A binder at this site on the S-protein homolog from Maleae faced a mixed surface. Valines, leucines and aromatic rings lay among acidic side chains and an arginine, spread over several strands and their neighbouring loops. Covering the nonpolar patches without stranding the nearby charges was the chemical problem. The structures and binding changes below reflect a model's predictions for each variant, not measurements.

Target sequence: MSDAVTVVIENYLWDQSGDSPLKVHCKSKDDDLGVHAVPLADSYEFKFHPNIFRTTLFYCSFEWPGQFHHFDIYDQGRDGGCVLDESVCLWRIQVNGPCRFNGYTGSYDLLYAWKD

Starting nanobody (VHH): QVQLQESGGGLVQAGGSLRLSCAASGSSLSNSNLGWYRQAPGKQRELVAVIVRSVTAYADSVKGRFTISRDNAKNTVYLQMDSLRPEDTAVYYCNAEARNPYSEQYWGQGTQVTVSS

Residues are numbered sequentially along each chain, not by an antibody scheme. At the start, the binder's CDR2 lay against the target's strands, CDR3 reached target Tyr12, Trp14 and Arg92, and the framework touched target Leu84, Phe101 and Gly106. Each round was compared with the parent sequence, meaning the best design up to that point.

## Round 1: positions 97 and 100

With serine in place of both Glu97 and Asn100 in CDR3, the model suggested lower affinity than before. Glu97 had formed a salt bridge with target Arg92, whereas Ser97 found no steady partner. Ser100 kept the hydrogen bond to target Tyr12, which came from the binder's backbone. Losing a charge pair with nothing to replace it was the likelier cost, though neither substitution was tested alone. The parent was kept.

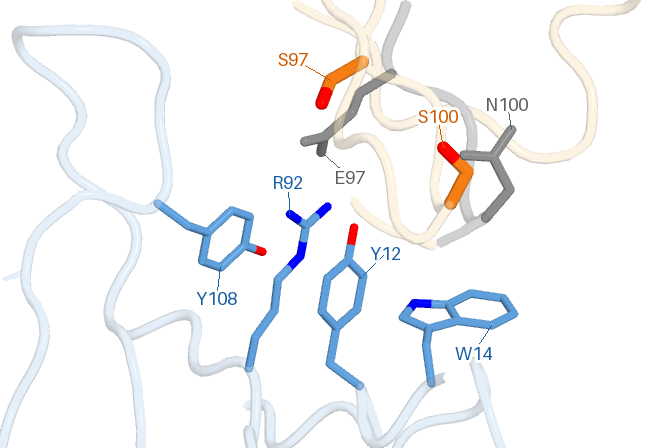
Serines in place of Glu97 and Asn100 near target Tyr12, Trp14, Arg92 and Tyr108, with old side chains gray, new ones orange and target residues blue. Each close-up shows one of several predicted models, with close polar atoms joined by dashes; a bond that most other predictions lack is treated as absent in the text.

## Round 2: position 31

With lysine in place of Asn31 in CDR1, the predicted interaction was essentially unaffected. Neither side chain made steady contact with the target, so the added charge apparently had nothing to act on. Elsewhere, binder Ser103 gained a hydrogen bond to target Arg92, and binder Leu47 slipped off target Phe101. The lysine was not retained.

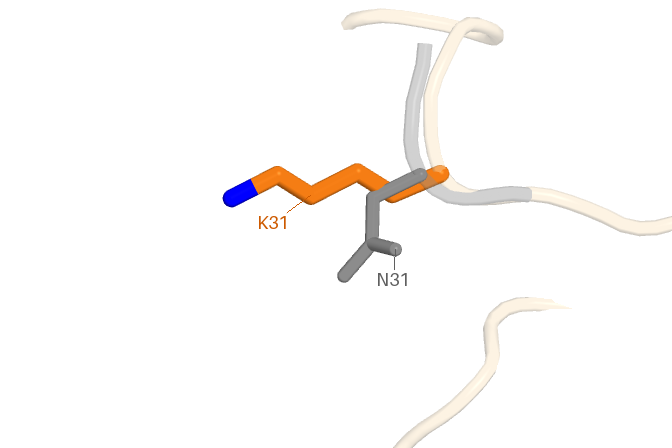
Lysine in place of Asn31, with no target residue close enough to be drawn.

## Round 3: position 52

The variant with phenylalanine in place of Val52, in CDR2, came out about level in predicted affinity. Valine had rested against target Leu90, and the ring also reached target Val8 and Glu10. The wider contact brought no evident benefit, perhaps because part of it was with an acidic residue. The parent stayed.

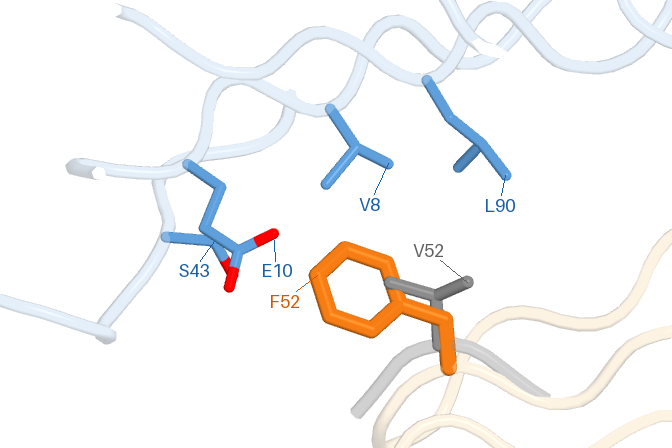
Phenylalanine in place of Val52, beside target Val8, Glu10, Ser43 and Leu90.

## Round 4: positions 33 and 52

Between the parent and a variant with aspartate in place of Asn33 (CDR1) and phenylalanine in place of Val52, the better predicted binder was the variant. Asn33 had only grazed target Arg92 and Tyr108. Asp33 formed a salt bridge with Arg92, although it also sat near the like charge of target Glu10. Phe52 kept target Leu90 and this time met the rings of target Phe101 and Tyr108, natural partners for an aromatic side chain.

Since phenylalanine alone had been neutral, the gain appeared to need the aspartate, either for its own interaction or for its effect on where the ring settled. Both substitutions were carried forward.

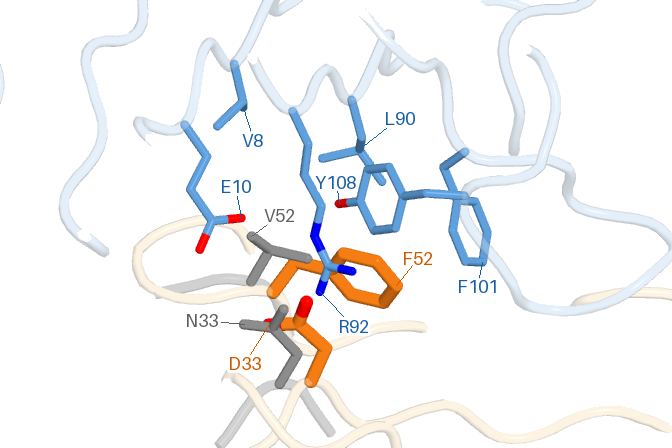
Aspartate in place of Asn33 and phenylalanine in place of Val52, with target Val8, Glu10, Leu90, Arg92, Phe101 and Tyr108.

## Round 5: positions 100 and 105

Given tyrosine in place of Asn100 and methionine in place of Gln105, both in CDR3, the model expected greatly diminished binding. Tyr100 leaned on target Trp14 but lost the backbone hydrogen bond to target Tyr12. Met105 lay against target Gly106 and Ser107, without glutamine's hydrogen bond to the backbone of target Thr105.

The loop seemed to have rearranged. Binder Pro101 left Trp14 and binder Ser103 lost its bond to Tyr12, while binder Arg99 took up a backbone bond to Tyr12 and approached the like charge of target Arg92. The cost could not be divided between the substitutions, and both were dropped.

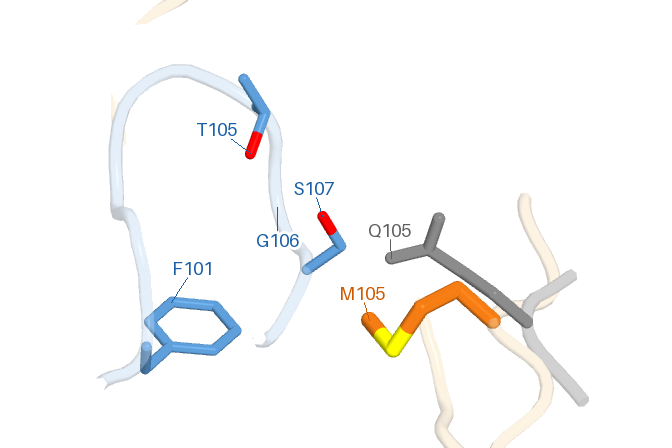
Methionine in place of Gln105, near target Phe101, Thr105, Gly106 and Ser107.

## Round 6: positions 59 and 105

Following the introduction of asparagine in place of Ala59 (CDR2) and alanine in place of Gln105, the modelled complex showed severely impaired binding. Position 59 only brushed target Leu84 and Asp85 with either residue. Ala105 could not make glutamine's hydrogen bond to target Thr105 and scarcely reached target Gly106. Binder Arg99 also lost its salt bridge with target Glu10, and binder Ser103 its bond to target Tyr12. These changes pointed toward position 105, without proving it responsible. The parent was kept.

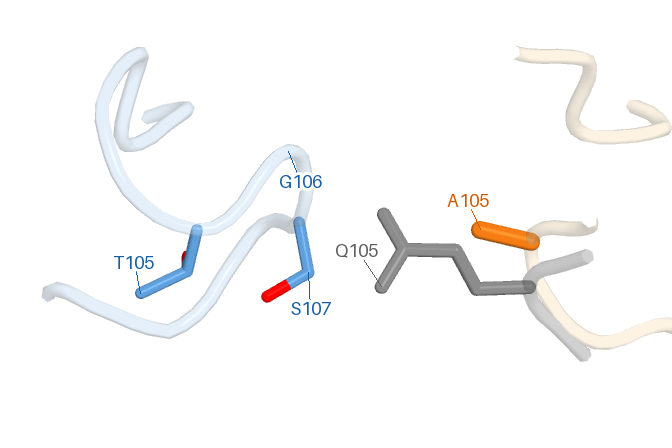
Alanine in place of Gln105, beside target Thr105, Gly106 and Ser107.

## Round 7: positions 100 and 103

With lysine in place of Asn100 and leucine in place of Ser103 in CDR3, the model suggested far lower affinity. Lys100 exchanged the backbone hydrogen bond to target Tyr12 for contact with target Trp14. Leu103 rested on Tyr12 but had no hydroxyl to reproduce serine's bonds to Tyr12 and target Arg92. Packing was apparently a poor replacement for these polar links, though the pair was not separated. Neither substitution was kept.

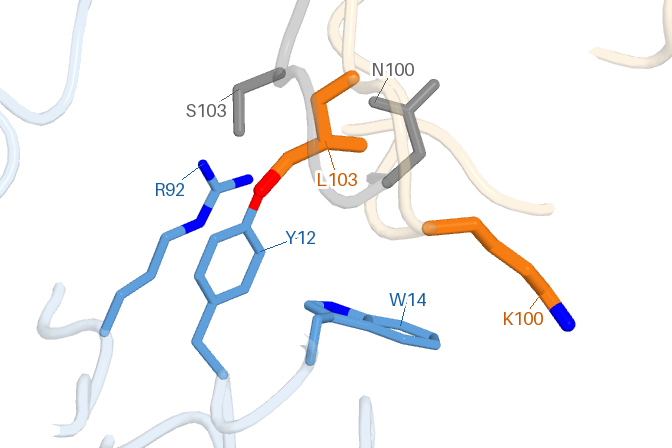
Lysine in place of Asn100 and leucine in place of Ser103, near target Tyr12, Trp14 and Arg92.

## Round 8: positions 53 and 97

With phenylalanine in place of Arg53 (CDR2) and valine in place of Glu97, the predicted interaction benefited. Arg53 had made a salt bridge with target Asp42 and hydrogen bonds to target Ser43 and the backbone of Ala41. Phe53 lay across those same residues and target Glu10. Val97 gave up the salt bridge with target Arg92 but, unlike the earlier serine, settled against target Tyr108. Binder Asp33 also gained a hydrogen bond to Tyr108.

Exposed salt bridges compete with water and can be worth less than they look, which may explain why close packing served better here. The credit belonged to the pair, and both entered the parent sequence.

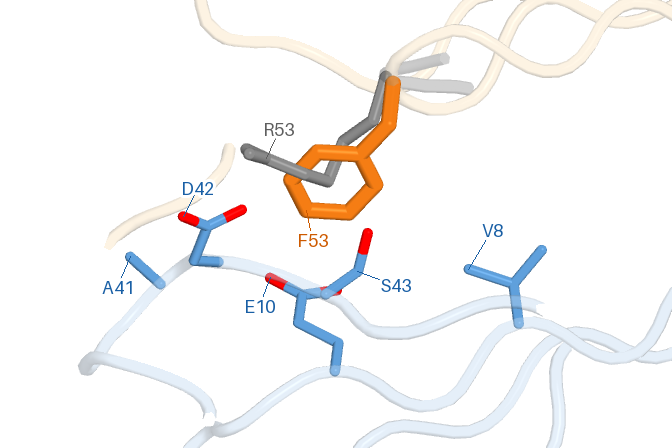
Phenylalanine in place of Arg53, with target Val8, Glu10, Ala41, Asp42 and Ser43.

## Round 9: position 52

The variant with isoleucine in place of Phe52 gave a loss in predicted affinity. Isoleucine kept target Leu90 but no longer reached target Phe101 or Tyr108, and binder Asp33 lost its bond to Tyr108. Being hydrophobic was apparently not enough: the ring seemed valuable once it met those two aromatic residues, which it had not done in round 3. Phe52 stayed.

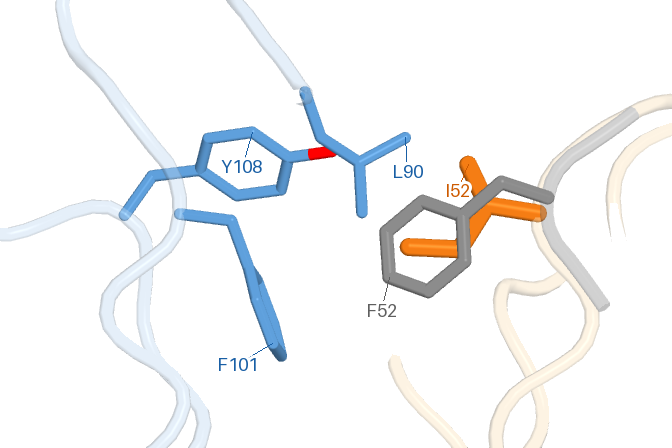
Isoleucine in place of Phe52, with target Leu90, Phe101 and Tyr108.

## Round 10: position 95

Of the parent and a variant with leucine in place of Asn95, at the base of CDR3, the model preferred the variant. Asparagine had hardly touched target Phe101 and Gly106, while leucine packed against both. A nonpolar side chain probably suited this spot better than an amide with no hydrogen-bond partner on the target. Binder Ser103 gained a backbone bond to target Tyr12. Binder Asp33 lost its links to target Arg92 and Tyr108, so these were evidently not indispensable. Leu95 was carried forward.

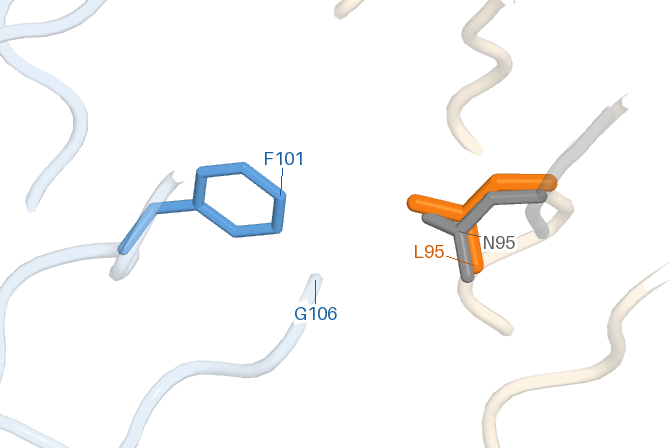
Leucine in place of Asn95, beside target Phe101 and Gly106.

## Round 11: positions 57 and 105

Given tyrosine in place of Ala57 (CDR2) and leucine in place of Gln105, the model expected much weaker binding. Alanine had just skimmed target Leu84 and Val88. Tyrosine pressed on both and on target Thr6, and hydrogen-bonded to target Glu45. Leu105 added target Gly106 to the Ser107 contact that glutamine made in this parent.

However, binder Val50 lost target Leu84, and binder Val55 lost target Thr6 and Val8. The bulky ring may have pushed its neighbours off the surface, though a cost from Leu105 could not be excluded. Both were discarded.

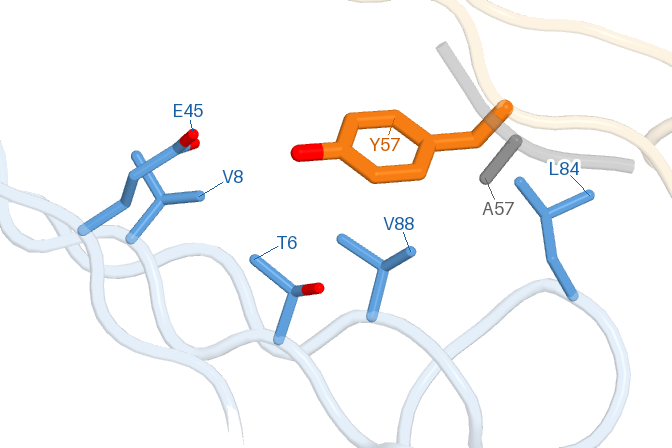
Tyrosine in place of Ala57, among target Thr6, Val8, Glu45, Leu84 and Val88.

## Round 12: positions 54 and 95

Following the introduction of asparagine in place of Ser54 (CDR2) and isoleucine in place of Leu95, predicted binding was about unchanged. Asn54 lost serine's hydrogen bond to target Glu45, and Ile95 kept target Gly106 but not Phe101. Binder Arg99 gained a salt bridge with target Glu10. Either the lost contacts mattered little or this offset them. The parent was kept.

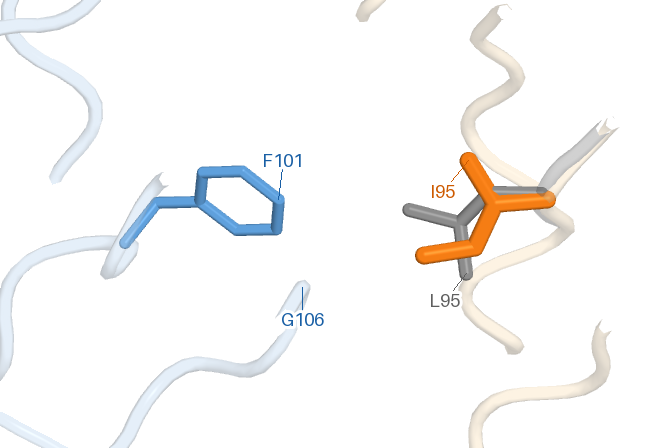
Isoleucine in place of Leu95, beside target Phe101 and Gly106.

## Round 13: position 58

With tryptophan in place of Tyr58 in CDR2, the model left affinity about where it was. Tyrosine had only grazed target Leu84, and tryptophan made similarly faint contact with Leu84 and Ser87. The position seemed too peripheral for a larger ring to matter, and Tyr58 stayed.

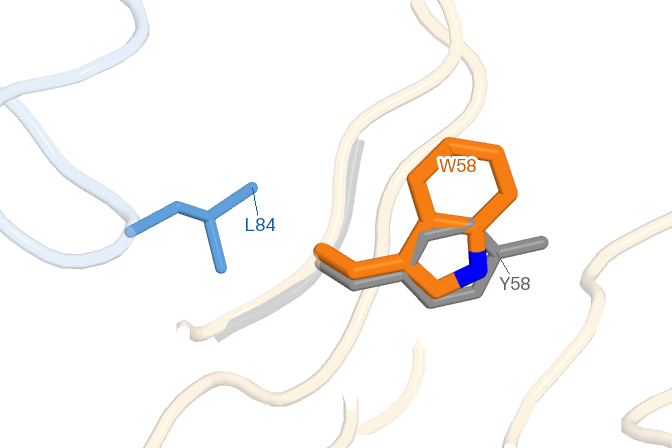
Tryptophan in place of Tyr58, near target Leu84.

## Round 14: positions 52 and 95

With tryptophan in place of Phe52 and threonine in place of Leu95, the predicted interaction suffered. Despite its size, Trp52 retained only target Leu90, losing Phe101 and Tyr108. The smaller, more polar Thr95 lost target Phe101 and Gly106. Binder Asp33 recovered its links to target Arg92 and Tyr108, but this did not compensate. Uncovering the aromatic patch was the probable cost, with either substitution possibly to blame. Neither was retained.

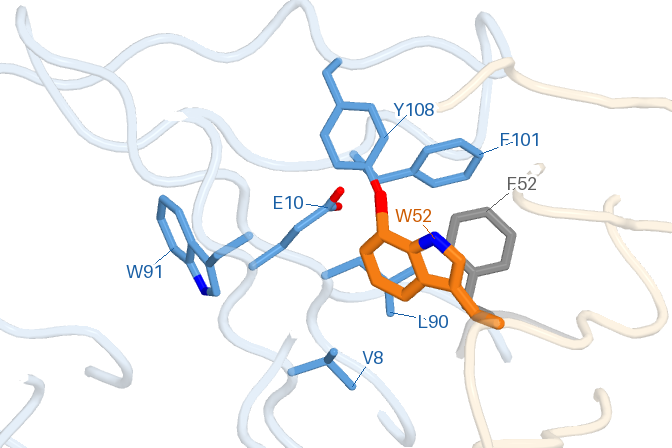
Tryptophan in place of Phe52, with target Val8, Glu10, Leu90, Trp91, Phe101 and Tyr108.

## Round 15: position 54

The variant with alanine in place of Ser54 roughly matched the parent in predicted affinity. Removing the hydroxyl removed the hydrogen bond to target Glu45 and left only a glancing contact. Together with round 12, this suggested that the bond contributed little. Ser54 stayed.

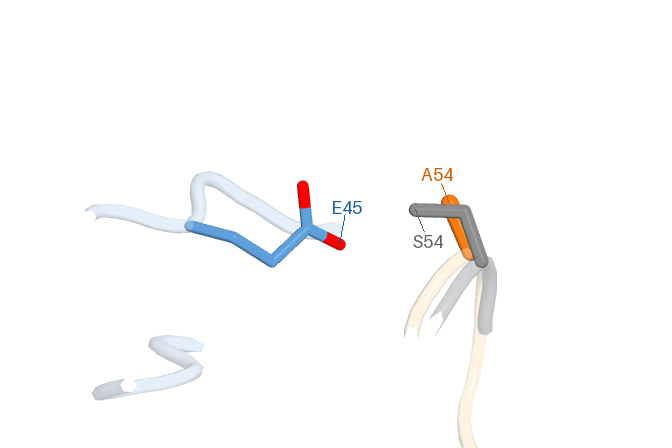
Alanine in place of Ser54, beside target Glu45.

## Round 16: position 57

Between the parent and a variant with isoleucine in place of Ala57, the better predicted binder was the parent, by a wide margin. Where alanine had skimmed the surface, isoleucine engaged target Val83, Val88 and Leu90, seemingly a good chemical match. Yet binder Leu47, Val50 and Val55 lost target Val83, Leu84 and Thr6, respectively, and new salt bridges from binder Asp33 and Arg99 did not make up for it. As with tyrosine, extra bulk appeared to displace the surrounding packing, and here a single substitution sufficed. Ala57 was kept.

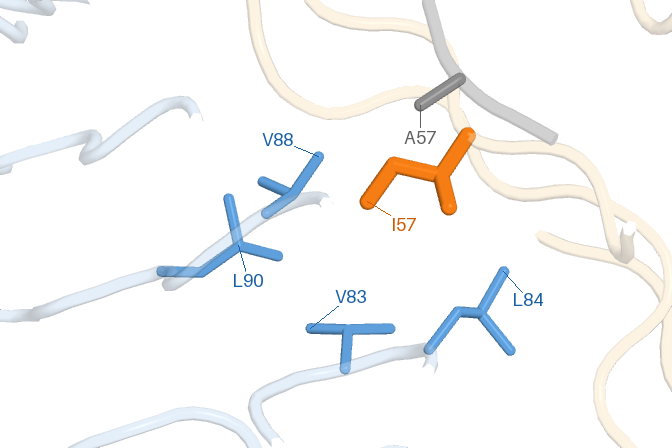
Isoleucine in place of Ala57, among target Val83, Leu84, Val88 and Leu90.

## The resulting design

The best design overall was the one from round 10, carrying Asp33, Phe52, Phe53, Leu95 and Val97. It was predicted to bind far better than the starting nanobody, and its interface was modelled with confidence.

Final sequence: QVQLQESGGGLVQAGGSLRLSCAASGSSLSNSDLGWYRQAPGKQRELVAVIFFSVTAYADSVKGRFTISRDNAKNTVYLQMDSLRPEDTAVYYCLAVARNPYSEQYWGQGTQVTVSS

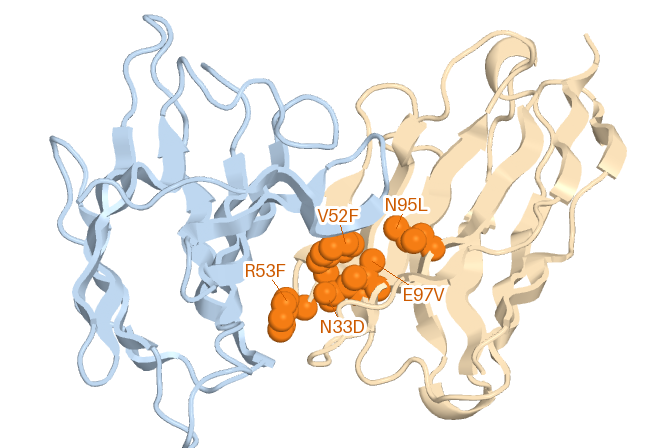
The whole final complex, with the target pale blue, the binder pale orange and the side chains that differ from the start shown as orange spheres.

## What this target wanted from a binder

The predictions favored nonpolar cover for target Leu90, Phe101 and Tyr108, supplied by phenylalanine at binder position 52, leucine at 95 and valine at 97. Isoleucine appeared tolerable at 95 but not at 52. Phe53, introduced together with Val97, covered target Ala41 to Ser43 without needing a charge. Aspartate at 33 helped in company with Phe52, although its salt bridge did not persist.

They also favored keeping CDR3's small polar residues, Asn100 and Ser103, bonded to target Tyr12, with binder Pro101 against target Trp14. Gln105 was best left alone, since every variant replacing it fared much worse in the model, though each carried a second substitution. Position 57 was best kept small, apparently so that binder Leu47, Val50 and Val55 could stay on target Val83, Leu84, Thr6 and Val8.

The substitutions tried at binder positions 31, 54 and 58 made little predicted difference. The changes to avoid were bulk at 57, large side chains at 100 and 103, and replacements at 52 and 95 that uncovered the target's aromatic patch.